# Antibody variants against a Cro/CI family regulator

The target is a Cro/CI family transcriptional regulator from Bacillales.

Target sequence: MLKNSVREFRARFRFSQQDLADKIGVTRQTIGLIEKGDYAPSVTLALKIAAAFEVPVEEVFRLEGEI

Starting antibody Fv, with each chain numbered sequentially: VH: QVQLVQSGAEVKKPGASVKVSCKASGYNFTNTYINWMRQAPGQGLEWMGWIYTLKAMTKYADKFQGRVTFTLDTSISTAYMELSRLRSDDTAVYYCARKRRDQPALDYWGQGTLVTVSS VL: DVVMTQSPLSLPVTLGQPASISCRSSQSLVDFRGITYLHWYLQKPGQSPQLLIYKASNRASGVPDRFSGSGSGTDFTLKISRVEAEDVGVYYCMQDLQAPYTFGQGTKLEIK

Folding the sequences together gives this model.
């Protein structure tokens, strides 16, 4: 199961969903779906999100349980 | 080992622009952040922003937004900071510093570049 | 913006004696994972800053063990157990939890 900390990192960086979406080149709706866990981002997108938060991708996205 | 070497001192008139270079060596330049700071004579340190070296994603401090631009030449492992419409209170030593992708803190700093703005 | 306040701003010390520098932040520097984004730098006369302590308590590579950092939340301390002549300079605390990244005013350590 893919878990993420996108909402928590957004709060740390004071990004709205729209701010993050603009920075990485996706829609706000896509950010919302990622945060809910309803959409697993591509590797490329996950790496861009992590770069915006200045951390490795593994600190933003994790596999839990089913591995 | 890890080294950041900056371009030499500059003297500018008010209204001009300055471009400072920061050449990295001794590590993989990509996937890191280059941060820029300045220090006016006898004063403390002020953060100006960063550039991410794999993709030229930037963050600028609000104070400098619209006057500062960060760029890269990745073929020579070099970051640039350009500050426009210079004023006398822009006289400072300008520093670049590395931030790793996997750790906070600015772990290695360039030697500094004195920019003097005088009429 | 996160305001970083150091005390004292001037610290004359006798060689071989301990020294202590305080840094306070206007808000917690701990993120949701429990990581602390408080760092200490030394700027020796005529030099660029160099990293001493990162994440409040971790010594950077090559930093002598007479330097130690402690604290959490908003209240942080840098200690030097026995001051040596090479320790002269200005000490800065710094936060990179959120932009704009901010530094304390600096503490100038001098030998009496």
């Amino acid at each position: 199961m893919l878990k993420n900390s996108v909402r928590e990192f957004r709060a740390r960086f004071r990004f709205s969903q729209q701010d993050l979406a603009d920075k990485i080149g996706v829609t706000r709706q896509t950010i919302g779906l990622i945060e809910k866990g309803d959409y697993a981002p591509s590797v490329t997108l996950a790496l861009k999100i992590a770069a915006a938060f200045e951390v490795p991708v593994e600190e933003v996205f994790r596999l839990e349980g089913e591995i | 080992q890890v080294q950041l070497v900056q371009s030499g001192a500059e003297v500018k008139k008010p209204g001009a622009s300055v471009k400072v270079s920061c050449k990295a060596s001794g590590y993989n330049f990509t996937n890191t952040y280059i941060n820029w700071m300045r220090q006016a004579p006898g004063q403390g340190l002020e953060w100006m922003g960063w550039i991410y070296t794999l993709k030229a994603m930037t963050k600028y401090a609000d104070k400098f937004q619209g006057r500062v631009t960060f760029t890269l030449d990745t073929s020579i492992s070099t970051a640039y900071m350009e500050l426009s419409r210079l004023r006398s209170d822009d006289t400072a030593v300008y520093y670049c510093a590395r931030k790793r992708r996997d750790q906070p803190a600015l772990d290695y700093w360039g030697q500094g570049t004195l920019v003097t703005v005088s009429s | 913006d996160v305001v970083m306040t150091q005390s004292p701003l001037s610290l004359p010390v006798t060689l071989g004696q301990p020294a202590s520098i305080s840094c306070r932040s206007s808000q917690s520097l701990v993120d949701f994972r429990g990581i602390t984004y408080l760092h200490w730098y030394l700027q020796k006369p005529g030099q660029s800053p160099q990293l001493l302590i990162y994440k409040a308590s971790n010594r950077a590579s090559g930093v002598p063990d007479r330097f130690s950092g402690s604290g959490s939340g908003t209240d942080f301390t840098l200690k030097i157990s026995r001051v040596e002549a090479e320790d002269v300079g200005v000490y800065y605390c710094m936060q990179d939890l959120q932009a704009p990244y901010t530094f304390g005013q600096g503490t100038k350590l001098e030998i009496k």

All structures and binding outcomes here are computed predictions, not laboratory measurements.

## Heavy arginine 101 to leucine

Heavy Arg101, in CDR-H3, grazes the target from Glu54 to Val57. What does an uncharged leucine do here?

The replacement is predicted to be harmless but no real gain, so the starting design remains the parent, the best version so far. The antibody adopts a different pose, with Leu101 against target Glu58 and Glu59. Arginine's charge appears dispensable.

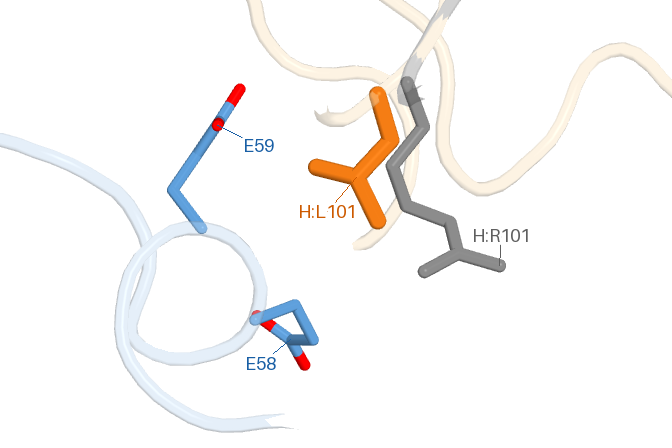
Heavy arginine 101 (gray) to leucine (orange) near target Glu58 and Glu59 (blue), with the parent overlaid on the new pose. Throughout, dashed lines are the polar contacts of just the one model drawn; the text counts only contacts that most of the models share.

## Heavy lysine 99 to alanine

Heavy Lys99, also in CDR-H3, forms a salt bridge with target Glu54. What if it is trimmed to alanine?

The modelled interaction gets weaker, and the lysine stays. No reliable pose emerges, but a likely cost is leaving Glu54 without its positive partner.

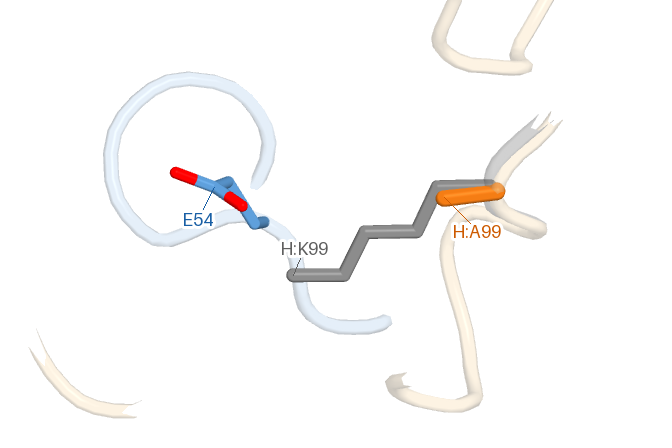
Heavy lysine 99 to alanine, overlaid on the parent pose beside target Glu54.

## Heavy aspartate 102 to phenylalanine

Heavy Asp102 rests against target Pro56. How does an aromatic ring fare there?

Phenylalanine is predicted to weaken binding and is dropped. Its placement is uncertain. Rings often stack well on proline, but this one may be too bulky for the space.

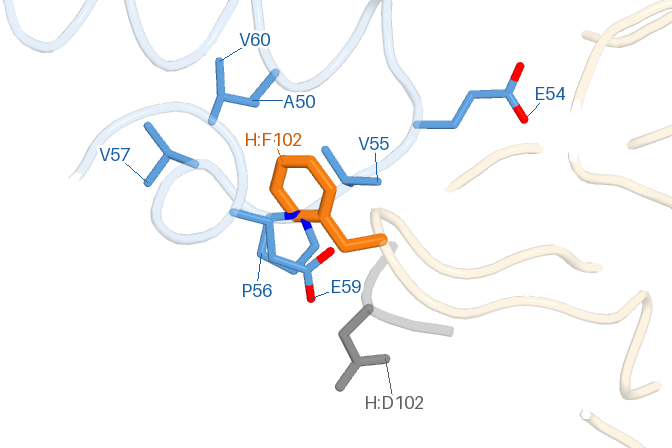
Heavy aspartate 102 to phenylalanine, overlaid on the parent pose around target Val55, Pro56 and Glu59.

## Light glutamine 98 to threonine

In CDR-L3, light Gln98 hydrogen-bonds to target Arg14. What happens with threonine, another polar residue?

This variant is expected to be a weaker binder, so glutamine remains. Its contacts are unresolved, though threonine may be too short to reach Arg14.

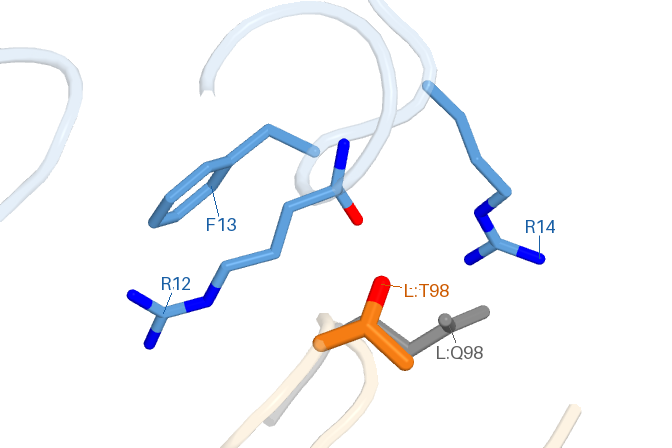
Light glutamine 98 to threonine, overlaid on the parent pose near target Arg12, Phe13 and Arg14.

## Heavy tyrosine 33 to phenylalanine

Heavy Tyr33, in CDR-H1, lies against target Glu54 and hydrogen-bonds to the backbone of target Ala51. What comes of removing its hydroxyl?

The step is predicted to be harmful and is not kept. There is no dependable structure to inspect, but phenylalanine cannot make that hydrogen bond, which suggests the hydroxyl matters.

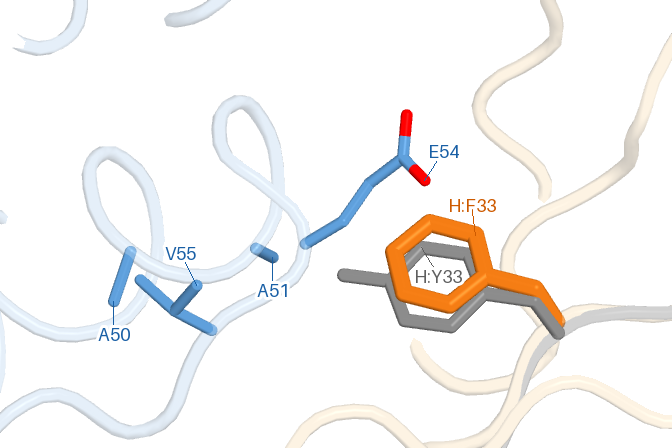
Heavy tyrosine 33 to phenylalanine, overlaid on the parent pose beside target Ala51 and Glu54.

## Heavy arginine 101 to threonine

Heavy Arg101 only brushes target Pro56 and its neighbours. How does a small polar residue compare?

Threonine is predicted to weaken binding, leaving the parent unchanged. The pose is unclear. Since leucine is tolerated, threonine's short, branched shape is a likelier cause than the lost charge.

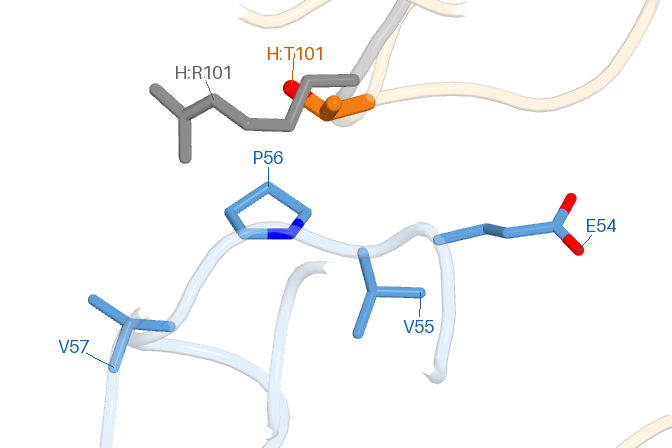
Heavy arginine 101 to threonine, overlaid on the parent pose along target Glu54 to Val57.

## Light phenylalanine 32 to valine

Light Phe32, in CDR-L1, covers target Ser5, Glu8 and Phe9. What does a smaller hydrophobic residue do?

With valine the modelled interaction weakens, so phenylalanine stays. The variant cannot be placed with certainty, but valine probably covers too little of this largely helical patch.

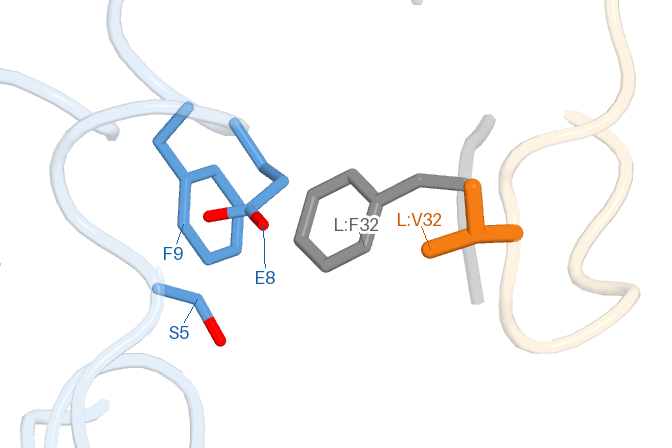
Light phenylalanine 32 to valine, overlaid on the parent pose near target Ser5, Glu8 and Phe9.

## Light tyrosine 37 to alanine

Light Tyr37, in the same loop, leans on target Arg12 and hydrogen-bonds to it. What follows when only a methyl group remains?

The replacement is predicted to be harmful and is set aside. No clear pose results, and presumably both contacts with Arg12 go with the ring.

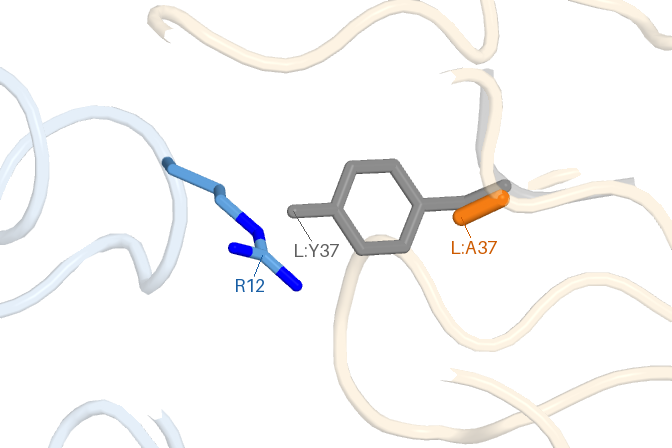
Light tyrosine 37 to alanine, overlaid on the parent pose beside target Arg12.

## Heavy methionine 57 to glutamine

Heavy Met57, in CDR-H2, nestles against target Lys23, Ala51 and Ala52. How does a polar residue of similar length fare?

The glutamine variant is expected to bind more weakly, and methionine is retained. The geometry is uncertain, but alanine methyls and a lysine's carbon stem plausibly suit a greasy partner better than an amide.

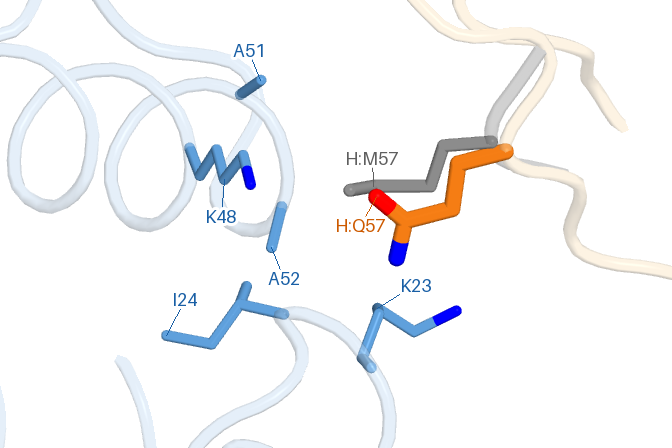
Heavy methionine 57 to glutamine, overlaid on the parent pose among target Lys23, Ala51 and Ala52.

## Light alanine 99 to tyrosine

Light Ala99, in CDR-L3, makes only glancing contact with target Arg14. What does a much larger tyrosine bring?

It is predicted to weaken binding and is not adopted. Without a trustworthy pose the reason is open, although tyrosine's long side chain may not fit.

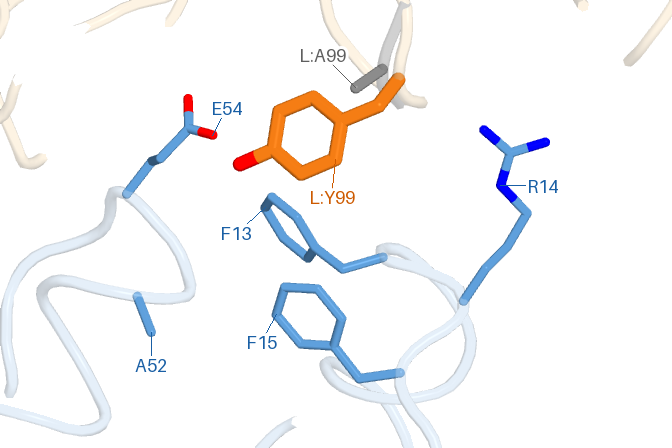
Light alanine 99 to tyrosine, overlaid on the parent pose near target Phe13, Arg14 and Glu54.

## Light aspartate 96 to asparagine

Light Asp96, also in CDR-L3, scarcely meets target Arg12. What if it keeps its shape but loses its charge?

The modelled interaction gets far stronger, and this variant becomes the parent. The backbone of Asn96 hydrogen-bonds to Arg12. Elsewhere, heavy Tyr33 gains packing against target Ala51, and light Tyr101 against target Glu54. Because the new bond uses the backbone, the side chain's effect is probably indirect: a neutral amide may help the loop settle.

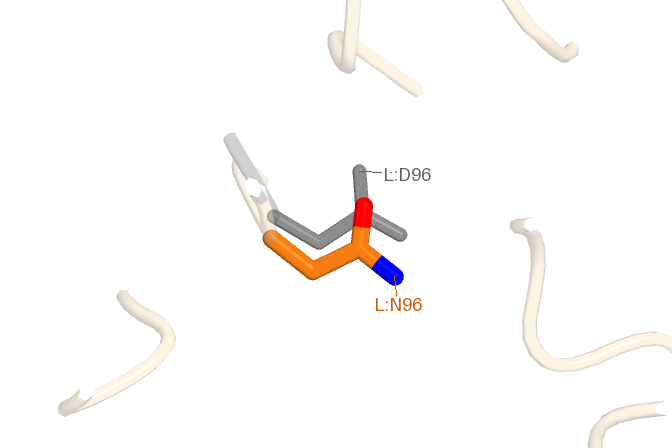
Light aspartate 96 to asparagine, with no target residue close enough to be drawn.

## Light alanine 99 to histidine

In this parent, light Ala99 has no consistent contact with the target. What does histidine do in its place?

It is predicted to strengthen binding and is carried forward. His99 sits against target Phe13 and hydrogen-bonds to target Glu54, while its backbone bonds to target Arg14. Light Tyr101 loses its packing against Glu54. Histidine's compact polar ring seems to bridge two parts of the target in a way the larger tyrosine may not, though tyrosine's step uses a parent without light Asn96.

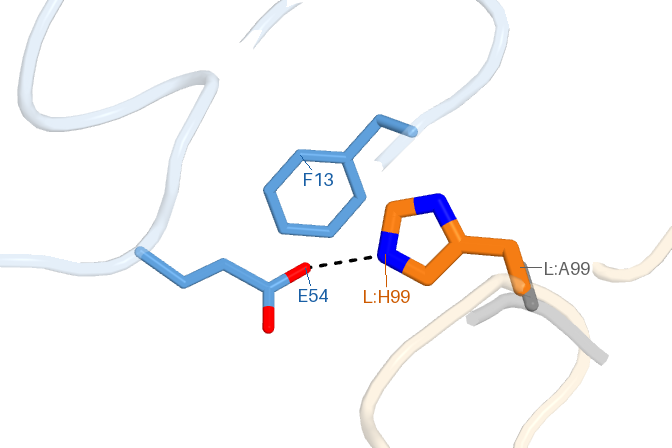
Light alanine 99 to histidine, with target Phe13 and Glu54.

## Heavy lysine 55 to leucine

Heavy Lys55, in CDR-H2, lies near target Lys48 in the starting design but holds no steady contact in the current parent. How does leucine compare?

The variant is expected to be a stronger binder and takes over as parent. Leu55 rests against Lys48, probably trading an unfavourable pairing of positive charges for hydrophobic contact with the lysine's stem.

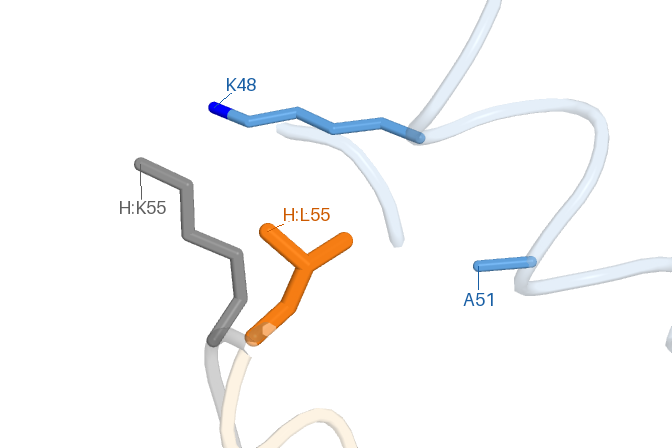
Heavy lysine 55 to leucine, with target Lys48 and Ala51.

## Heavy tyrosine 33 to glutamate

Heavy Tyr33 still bonds to the backbone of target Ala51 and lies against target Glu54. What does an acidic residue do here?

The replacement is predicted to be harmful, so tyrosine stays. Glu33 puts a negative charge beside Glu54. Heavy Lys99 switches from Glu54's backbone to a salt bridge with it, and heavy Arg101 leaves target Pro56 to touch and hydrogen-bond to Ala51. These shifts apparently cannot offset the repulsion and the lost tyrosine contacts.

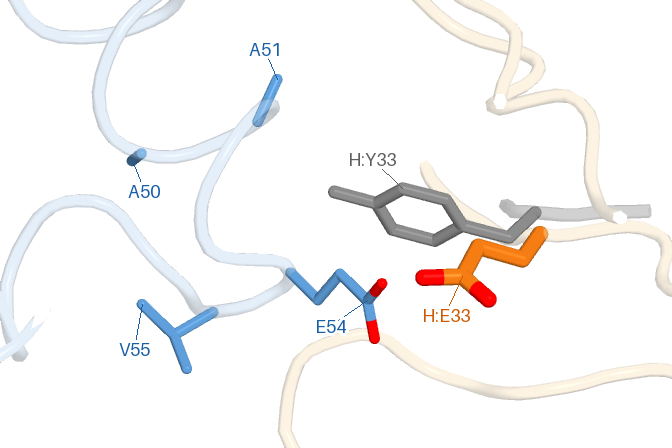
Heavy tyrosine 33 to glutamate, with target Ala51 and Glu54.

## Heavy arginine 101 to methionine

In the current parent, heavy Arg101 presses against target Pro56. What about a long, neutral methionine?

Predicted binding is about the same, and the parent stands. Met101 contacts target Val55 and Pro56, while heavy Lys99 gains packing against target Glu54. As with leucine, reach seems to matter more than charge.

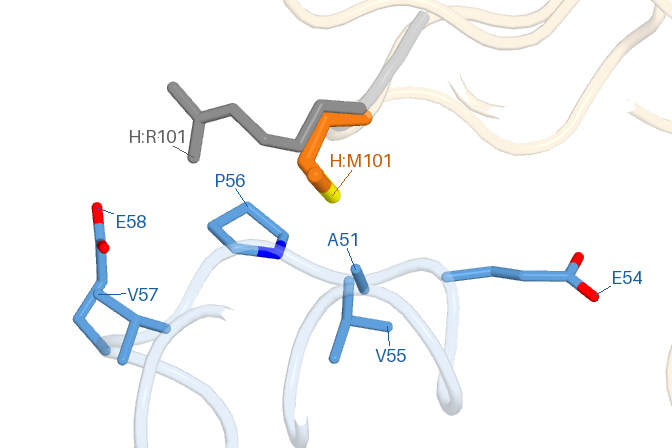
Heavy arginine 101 to methionine, with target Glu54, Val55 and Pro56.

## What this target wants from a binder

The best design combines light aspartate 96 to asparagine, light alanine 99 to histidine and heavy lysine 55 to leucine. It is expected to be a far stronger binder than the start, and its modelled interface is confident.

Final sequence: VH: QVQLVQSGAEVKKPGASVKVSCKASGYNFTNTYINWMRQAPGQGLEWMGWIYTLLAMTKYADKFQGRVTFTLDTSISTAYMELSRLRSDDTAVYYCARKRRDQPALDYWGQGTLVTVSS VL: DVVMTQSPLSLPVTLGQPASISCRSSQSLVDFRGITYLHWYLQKPGQSPQLLIYKASNRASGVPDRFSGSGSGTDFTLKISRVEAEDVGVYYCMQNLQHPYTFGQGTKLEIK

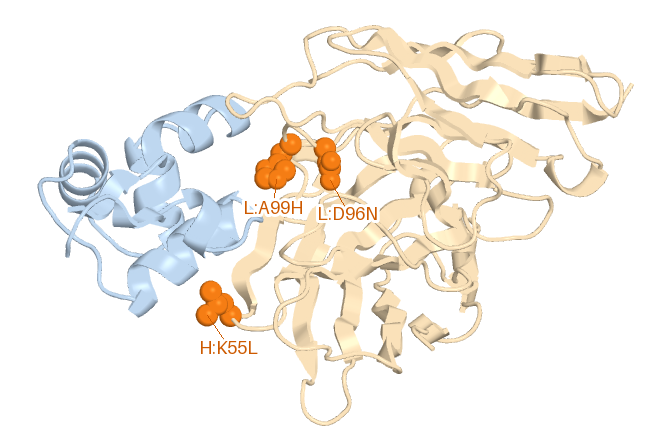
The final complex, with the target pale blue, the antibody pale orange and side chains that differ from the start as orange spheres.

The predictions favor a binder that grips two polar anchors on the target. Around Arg12 to Arg14, they favor light Tyr37, neutral light Asn96 and the long amide of light Gln98. Around Glu54, they favor hydrogen-bond donors: heavy Tyr33 with its hydroxyl and heavy Lys99, alongside heavy Trp50 and light Tyr101, which no step varies. Light His99 links the two anchors.

Nearby, hydrophobic side chains are preferred: an aromatic ring at light 32, leucine at heavy 55 and methionine at heavy 57. Heavy 101 accepts arginine, leucine or methionine.

The predictions argue against shortening the anchoring side chains, shrinking light Phe32, or placing like charges near target Glu54 or Lys48. They also disfavor glutamine at heavy 57, threonine at heavy 101, phenylalanine at heavy 102 and tyrosine at light 99.